# Side-chain changes in a nanobody against a CAP domain-containing protein

The target was a CAP domain-containing protein from Strongyloididae.

Target sequence: MKKYFLIFFIFFFQVLSQDNNITLCNDHFMTSYLRDYVVWYHNQKRLSLSTKNTCLPIAKKLNELTYDCNLENTAVNASMSCKLELYDDDEIGENLYMGNNALDYIYNVNDALERWWTQHINLESIYFNHTHNILNFGQMAWADSLRVGCAVKTCNTKTLFICHYQPRGNIVGEPIYNIETQCSNGTNCKSFNGNFCNNITGYC

Starting nanobody, numbered sequentially along the chain: QVQLVESGGGLVQAGGSLRLSCAASGSTFSDYNNGWYRQAPGKQRELVAAIFQPGFIGYADSVKGRFTLSRDNAKNTVYLQMNSLKPEDTAVYYCNVFSEEQYWGQGTQVTVSS

In silico complex, binder last:
């Protein structure tokens, strides 16, 4: 009767959950929703670099990022200090953020992603240089990066958010991405407070 | 100032359905990210579902396949259709919008009896 059916159902579920454990990311604060949002945000912004209506130099198509649970683990390890400190592994790209709202991770994650991407207003050359305050944008837009994994953590009254990337970006003297075409001279650069595109430099 | 008005909460039997609505005034939903959160007694507030610009829709794992988020831009209203409700869905549900600032509704109680 129903009891035997329930017993068989429970046994079947246990077998399936064992198989699924091999692929799970471990950090319970980075929910599947946050992971999906991080990947979606990166990929839609990276795709936008290839449209002819941006104020940035038009990119050849960038790789789509995929979420990587090993990079999530390195981001979790990096978060343990609760400080904005560079991770000690030069093969891993890293973006760091500390927000003032410990109660709402998705708002802090969104604010981080927006602030990181908005650094593009400082772009003066497609070739990466530390002196132009584009470290976060450079890594997000780095054409050759393939994978991202992140951690979010409450640190007292603040939220620490860290993303790790591989292959790492922001290699001095290398291009952030390969240019397909320069922007058109006089194009209104909505993202630069109404500045106009300079078709000689390709920047606003 | 954005004001948010939730409606549609109430008491429902397990397995039942409810549809929550959130209407905005003073702003247009299509210009913001927006979502639904819930808070059960003694627990932290959690994200249930959200729409992010230009069109990302995401759900918490606990509600995937049972809840559907939608937005009617002409009516400036966000809906949360909640099907196959369970006692663990009992909570105060909050509508929210944000961009550079956050705005919250007052919340609507959903109670699912077994």
């Amino acid at each position: 009767m129903k009891k035997y059916f329930l017993i068989f159902f429970i046994f079947f579920f246990q077998v399936l959950s064992q198989d699924n454990n091999i692929t799970l990311c471990n950090d319970h604060f980075m929910t599947s929703y946050l992971r999906d949002y991080v990947v979606w945000y990166h990929n839609q912004k990276r795709l936008s670099l290839s449209t002819k209506n941006t104020c940035l130099p038009i990119a050849k198509k960038l790789n789509e990022l995929t979420y990587d649970c090993n990079l999530e683990n390195t981001a979790v390890n990096a978060s343990m200090s609760c400080k904005l400190e560079l991770y000690d592994d030069d093969e891993i790209g890293e973006n760091l953020y500390m927000g003032n709202n410990a109660l709402d991770y998705i708002y802090n994650v969104n604010d981080a992603l927006e602030r990181w991407w908005t650094q593009h207003i400082n772009l003066e050359s497609i070739y990466f240089n530390h002196t132009h305050n584009i470290l976060n944008f450079g890594q997000m837009a780095w054409a050759d990066s393939l994978r991202v994994g992140c951690a979010v953590k409450t640190c007292n009254t603040k939220t620490l958010f860290i993303c790790h990337y591989q292959p790492r970006g922001n290699i001095v003297g290398e291009p952030i991405y390969n240019i397909e075409t320069q922007c058109s001279n006089g194009t209104n650069c909505k993202s630069f407070n109404g500045n106009f595109c300079n078709n000689i430099t390709g920047y606003c | 100032q954005v004001q948010l008005v939730e409606s549609g909460g109430g008491l429902v039997q397990a397995g039942g359905s409810l549809r929550l609505s959130c209407a905005a005034s003073g702003s247009t939903f299509s210009d913001y990210n927006n979502g639904w959160y819930r808070q059960a007694p003694g627990k932290q507030r959690e994200l249930v579902a959200a729409i992010f610009q230009p069109g990302f829709i995401g759900y918490a794992d606990s509600v995937k396949g049972r809840f559907t988020l939608s937005r009617d831009n002409a009516k400036n209203t966000v809906y949360l259709q909640m099907n196959s409700l369970k006692p663990e869905d009992t909570a105060v549900y909050y509508c929210n919008v944000f961009s550079e600032e956050q705005y919250w509704g007052q919340g609507t109680q959903v109670t699912v009896s077994s």

Nothing here was measured in the laboratory; the structures and the effects on binding were all predicted by computation.

1. Changing the binder's Phe56 to Met made it a much poorer predicted binder than the starting design. Phe56, in CDR2, had rested against Tyr33, Asp36, Tyr37 and Trp40, a largely aromatic stretch of target helix. With Met there, the complex could not be modelled reliably. Met is hydrophobic but narrow and flexible, and probably could not replace the broad face of the ring.

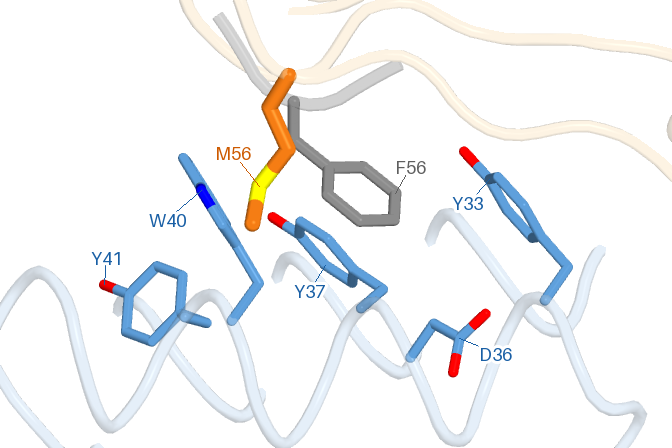
Phe56 to Met, laid onto the earlier pose near target Tyr33, Asp36, Tyr37 and Trp40, with the old side chain gray, the new one orange and target residues blue. The close-ups each come from a single predicted structure, whose polar contacts are dashed; the description keeps to bonds found in a majority of the models.

2. As far as predicted binding went, Phe56 to Leu was strongly detrimental. Again no dependable binding arrangement emerged. Leu branches at the same carbon as Phe but is shorter and not flat, which suggested that hydrophobicity alone was not enough beside the target's Tyr37 and Trp40.

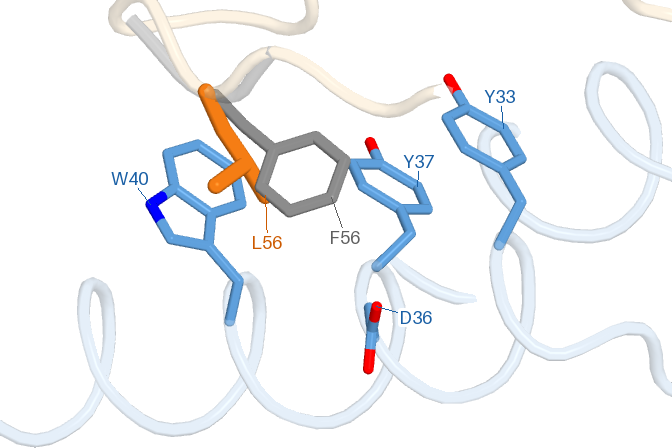
Phe56 to Leu, laid onto the earlier pose, with target Tyr33, Asp36, Tyr37 and Trp40.

3. Introducing Phe56 to Tyr sharply lowered the predicted affinity. The model gave no trustworthy placement of the binder, although Tyr keeps the ring and adds only a hydroxyl. That hydroxyl may have lacked room or a hydrogen-bonding partner among the target residues that had surrounded Phe56. The starting sequence remained the working design.

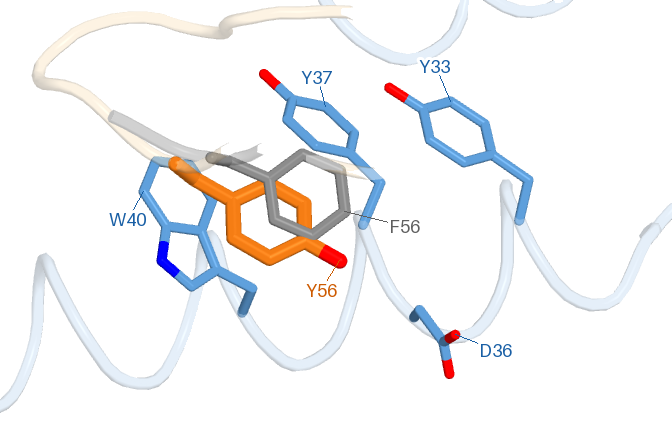
Phe56 to Tyr, with target Tyr33, Asp36, Tyr37 and Trp40.

4. For Pro54 to Gly, the predicted result was a gain in binding. The binder's Pro54, also in CDR2, had leaned against target Trp40, whereas Gly only grazed it. Elsewhere, the backbone of binder Glu100 gained a hydrogen bond to target Tyr107. Removing the rigid proline ring may have let the loop relax and the binder seat itself a little differently. Gly54 was carried into the working design.

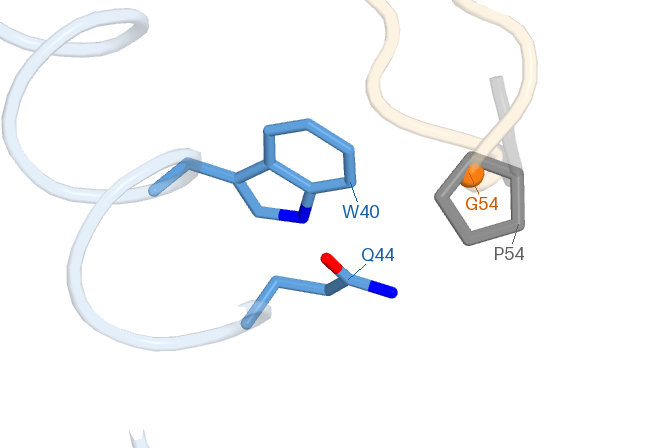
Pro54 to Gly, with target Trp40 and Gln44.

5. Judged against the working design, Phe52 to Tyr greatly diminished predicted binding. The binder's Phe52, in CDR2, had lain against target Tyr37, Ile106 and Asn110, bridging two helical segments. The Tyr variant could not be placed on the target with any certainty. A likely reading was that this partly hydrophobic site could not accommodate a longer rigid side chain with a polar tip.

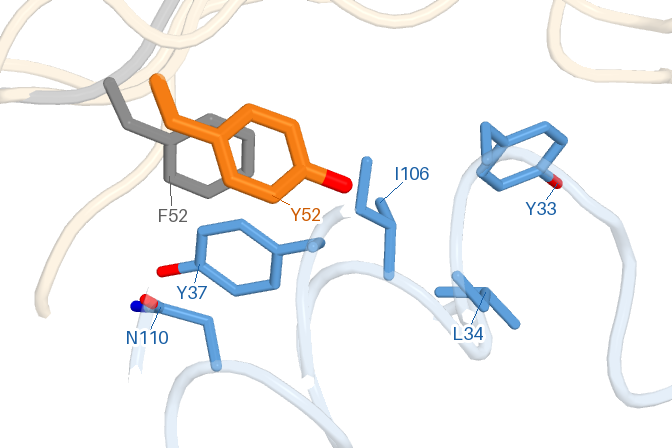
Phe52 to Tyr, with target Tyr33, Leu34, Tyr37, Ile106 and Asn110.

6. With Phe56 changed to Lys, predicted binding deteriorated badly. Lys might in principle have paired with target Asp36, but no reliable model of the complex was obtained. The change put a flexible, charged chain where a ring had met target Tyr33, Tyr37 and Trp40, and any attraction to the acid apparently could not repay that loss.

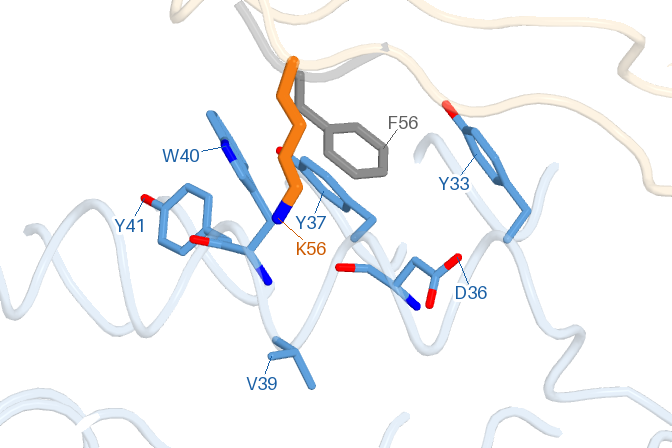
Phe56 to Lys, laid onto the earlier pose, with target Tyr33, Asp36, Tyr37, Val39, Trp40 and Tyr41.

7. Relative to the working design, Phe52 to Met made the nanobody a far better predicted binder. Met touched the same target residues as Phe had, Tyr37, Ile106 and Asn110, so the identity of its partners did not explain the gain. Plausibly a slimmer, flexible, nonpolar chain fitted between them more comfortably than a ring, which would also agree with the result for Tyr. Met52 joined Gly54 in the working design.

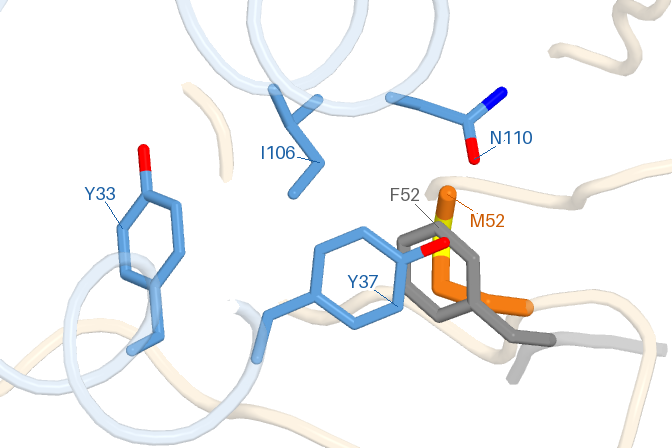
Phe52 to Met, with target Tyr33, Tyr37, Ile106 and Asn110.

8. Gly58 to Gln was predicted to be highly detrimental to binding. The binder's Gly58, in CDR2, had only brushed target Tyr33. Gln reached both Tyr33 and Ile106, but the binder's framework Leu47 lost its own contact with Tyr33. The new side chain thus brought a polar amide against hydrophobic surface, where the cost of shedding its water may have outweighed the added contact.

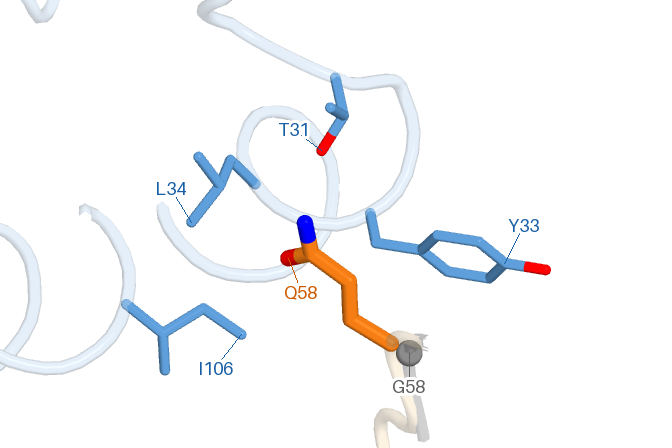
Gly58 to Gln, with the old binder laid onto the new pose and target Thr31, Tyr33, Leu34 and Ile106 drawn.

9. Introducing Gly54 to Lys lowered the predicted affinity a great deal. Gly had made only glancing contact with target Trp40, and with Lys the binder had no well-defined position. A long, positive side chain may have been unwelcome near target Trp40 and Lys45, or the loop may have needed the backbone freedom of glycine. Either would fit Gly having outperformed both Pro and Lys.

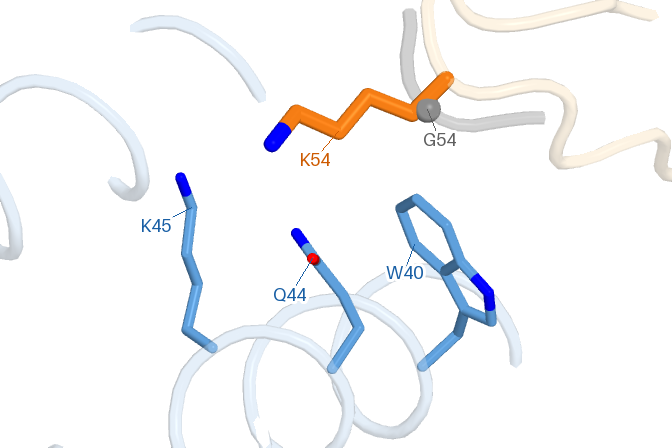
Gly54 to Lys, with target Trp40, Gln44 and Lys45.

10. The prediction for Phe98 to Asn was a large loss of binding. The binder's Phe98, in CDR3, had sat against target Tyr107. Asn still touched that ring and added a hydrogen bond to target Asp104. Binder Gln102 also gained a hydrogen bond to Asp104, and binder Lys64 formed a salt bridge with target Asp36. These polar contacts apparently did not make up for losing a broad aromatic surface against Tyr107, perhaps because exposed polar groups are about as well satisfied by water.

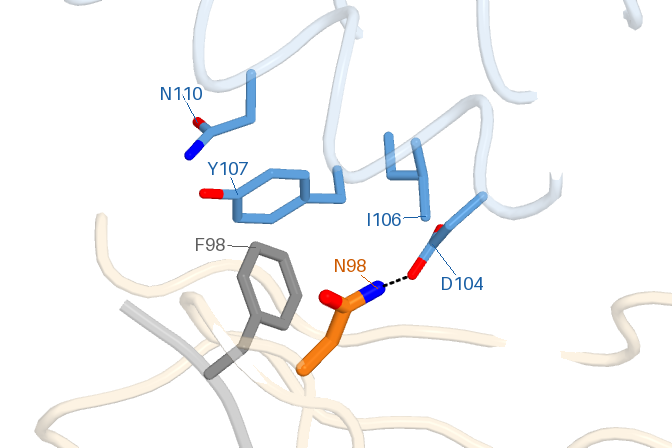
Phe98 to Asn, with target Asp104, Ile106, Tyr107 and Asn110.

11. Judged against the working design, Met52 to Gln gave much weaker predicted binding. Gln kept the contact with target Tyr37 and made a hydrogen bond to Tyr33, but no longer lay against Ile106 or Asn110. The salt bridge between binder Lys64 and target Asp36 appeared here too. Since Gln is about as long and flexible as Met, the comparison suggested that the site needed nonpolar character as well as an adaptable shape.

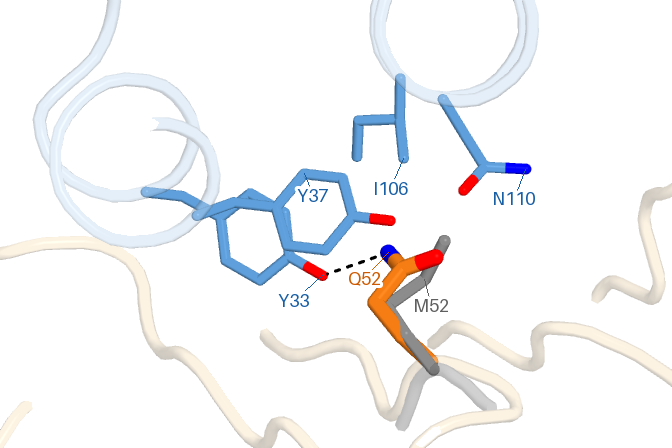
Met52 to Gln, with target Tyr33, Tyr37, Ile106 and Asn110.

12. With Gly58 changed to Leu, predicted binding improved. Where Gly had scarcely reached target Tyr33, Leu nestled against both Tyr33 and Ile106, and binder Leu47 kept its contact with Tyr33. These were the same two partners that Gln had reached, so the opposite outcomes probably came down to the side chain itself, with a branched hydrocarbon suiting this patch better than an amide. Leu58 was added to the working design.

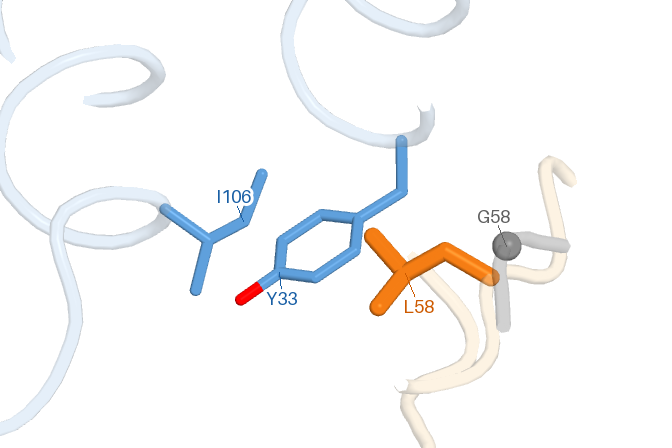
Gly58 to Leu, with target Tyr33 and Ile106.

13. Relative to the working design, Tyr59 to Phe left an essentially equivalent predicted binder. This CDR2 residue was only marginally in contact with target Tyr33, before and after the change. Its hydroxyl therefore seemed to contribute little to the interface, and the working design kept Tyr59.

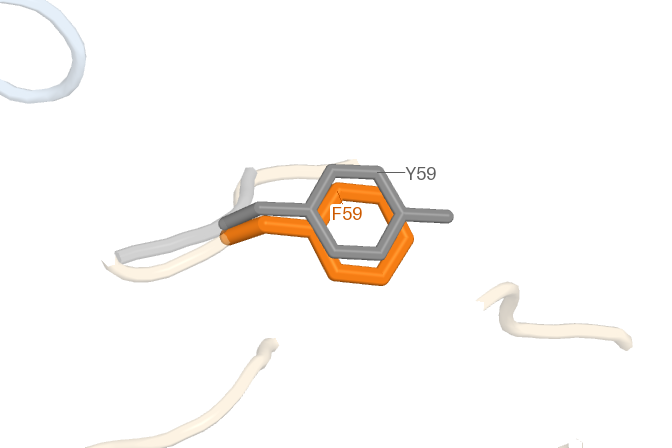
Tyr59 to Phe, with no target residue close enough to be drawn.

14. As far as predicted binding went, Phe56 to Ile was detrimental. In the working design Phe56 touched target Asp36, Tyr37 and Trp40, and Ile retained only the two aromatic partners. Binder Leu58 lost target Tyr33 and met Tyr37 instead, while binder Lys64 gained a salt bridge to target Asp36 and binder Gln102 a hydrogen bond to target Tyr107. The smaller, branched side chain probably covered the helix less well than the ring. The loss was milder than for the earlier replacements of Phe56, but those were made in other backgrounds, so Ile was not necessarily the better substitute. Phe56 stayed.

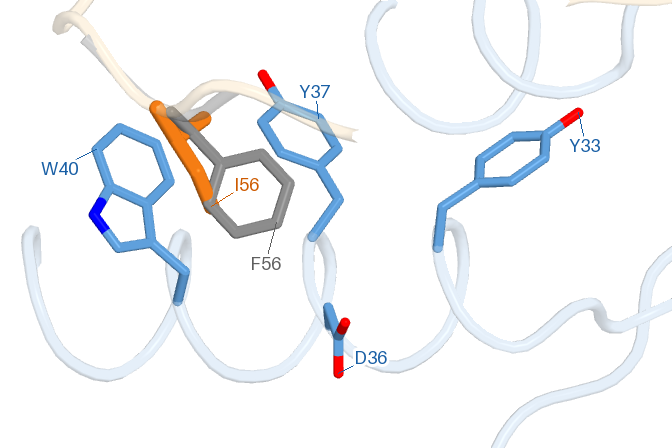
Phe56 to Ile, with target Tyr33, Asp36, Tyr37 and Trp40.

15. Introducing Phe98 to Trp kept the predicted affinity about where it was. Trp preserved the contact with target Tyr107 and extended to Ile106, with no evident benefit from the extra reach. Taken with the result for Asn, this suggested that a large aromatic face mattered here, and that Phe already supplied enough of one. The working design kept Phe98.

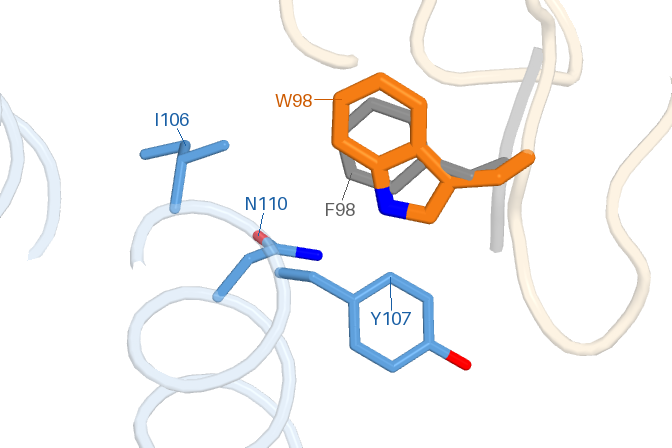
Phe98 to Trp, with target Ile106, Tyr107 and Asn110.

The best design overall was design 12, which carried Phe52 to Met, Pro54 to Gly and Gly58 to Leu, all in CDR2. It was predicted to bind far better than the starting nanobody, and its interface was modelled with confidence.

Final sequence: QVQLVESGGGLVQAGGSLRLSCAASGSTFSDYNNGWYRQAPGKQRELVAAIMQGGFILYADSVKGRFTLSRDNAKNTVYLQMNSLKPEDTAVYYCNVFSEEQYWGQGTQVTVSS

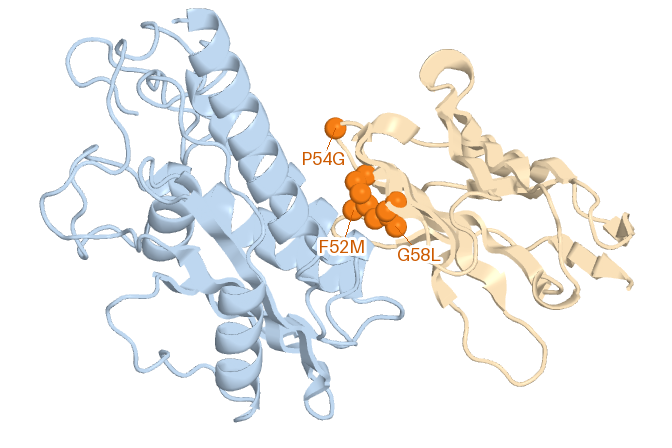
The whole final complex, with the target pale blue, the binder pale orange and the side chains that differ from the start shown as orange spheres.

The predictions favored a binder that covered the target's helical surface at Tyr33, Tyr37, Trp40, Ile106 and Tyr107 with well-fitted nonpolar side chains. In CDR2, that meant Phe at position 56 against target Asp36, Tyr37 and Trp40, a flexible Met at 52 against Tyr37, Ile106 and Asn110, and Leu at 58 against Tyr33 and Ile106, with Gly preferred at 54. In CDR3, position 98 did best with an aromatic ring, Phe or Trp, against target Tyr107, which binder Gln102 also touched. The binder's framework completed the interface, with Leu47 against target Tyr33 and Asp104 and Trp104 against target Leu103, although neither was varied. Binder position 59 accepted Tyr or Phe.

The predictions disfavored every replacement tried for the binder's Phe56, along with rings at 52, Lys at 54, and amides at 52, 58 or 98. New hydrogen bonds and salt bridges did not rescue designs that had given up a good hydrophobic fit.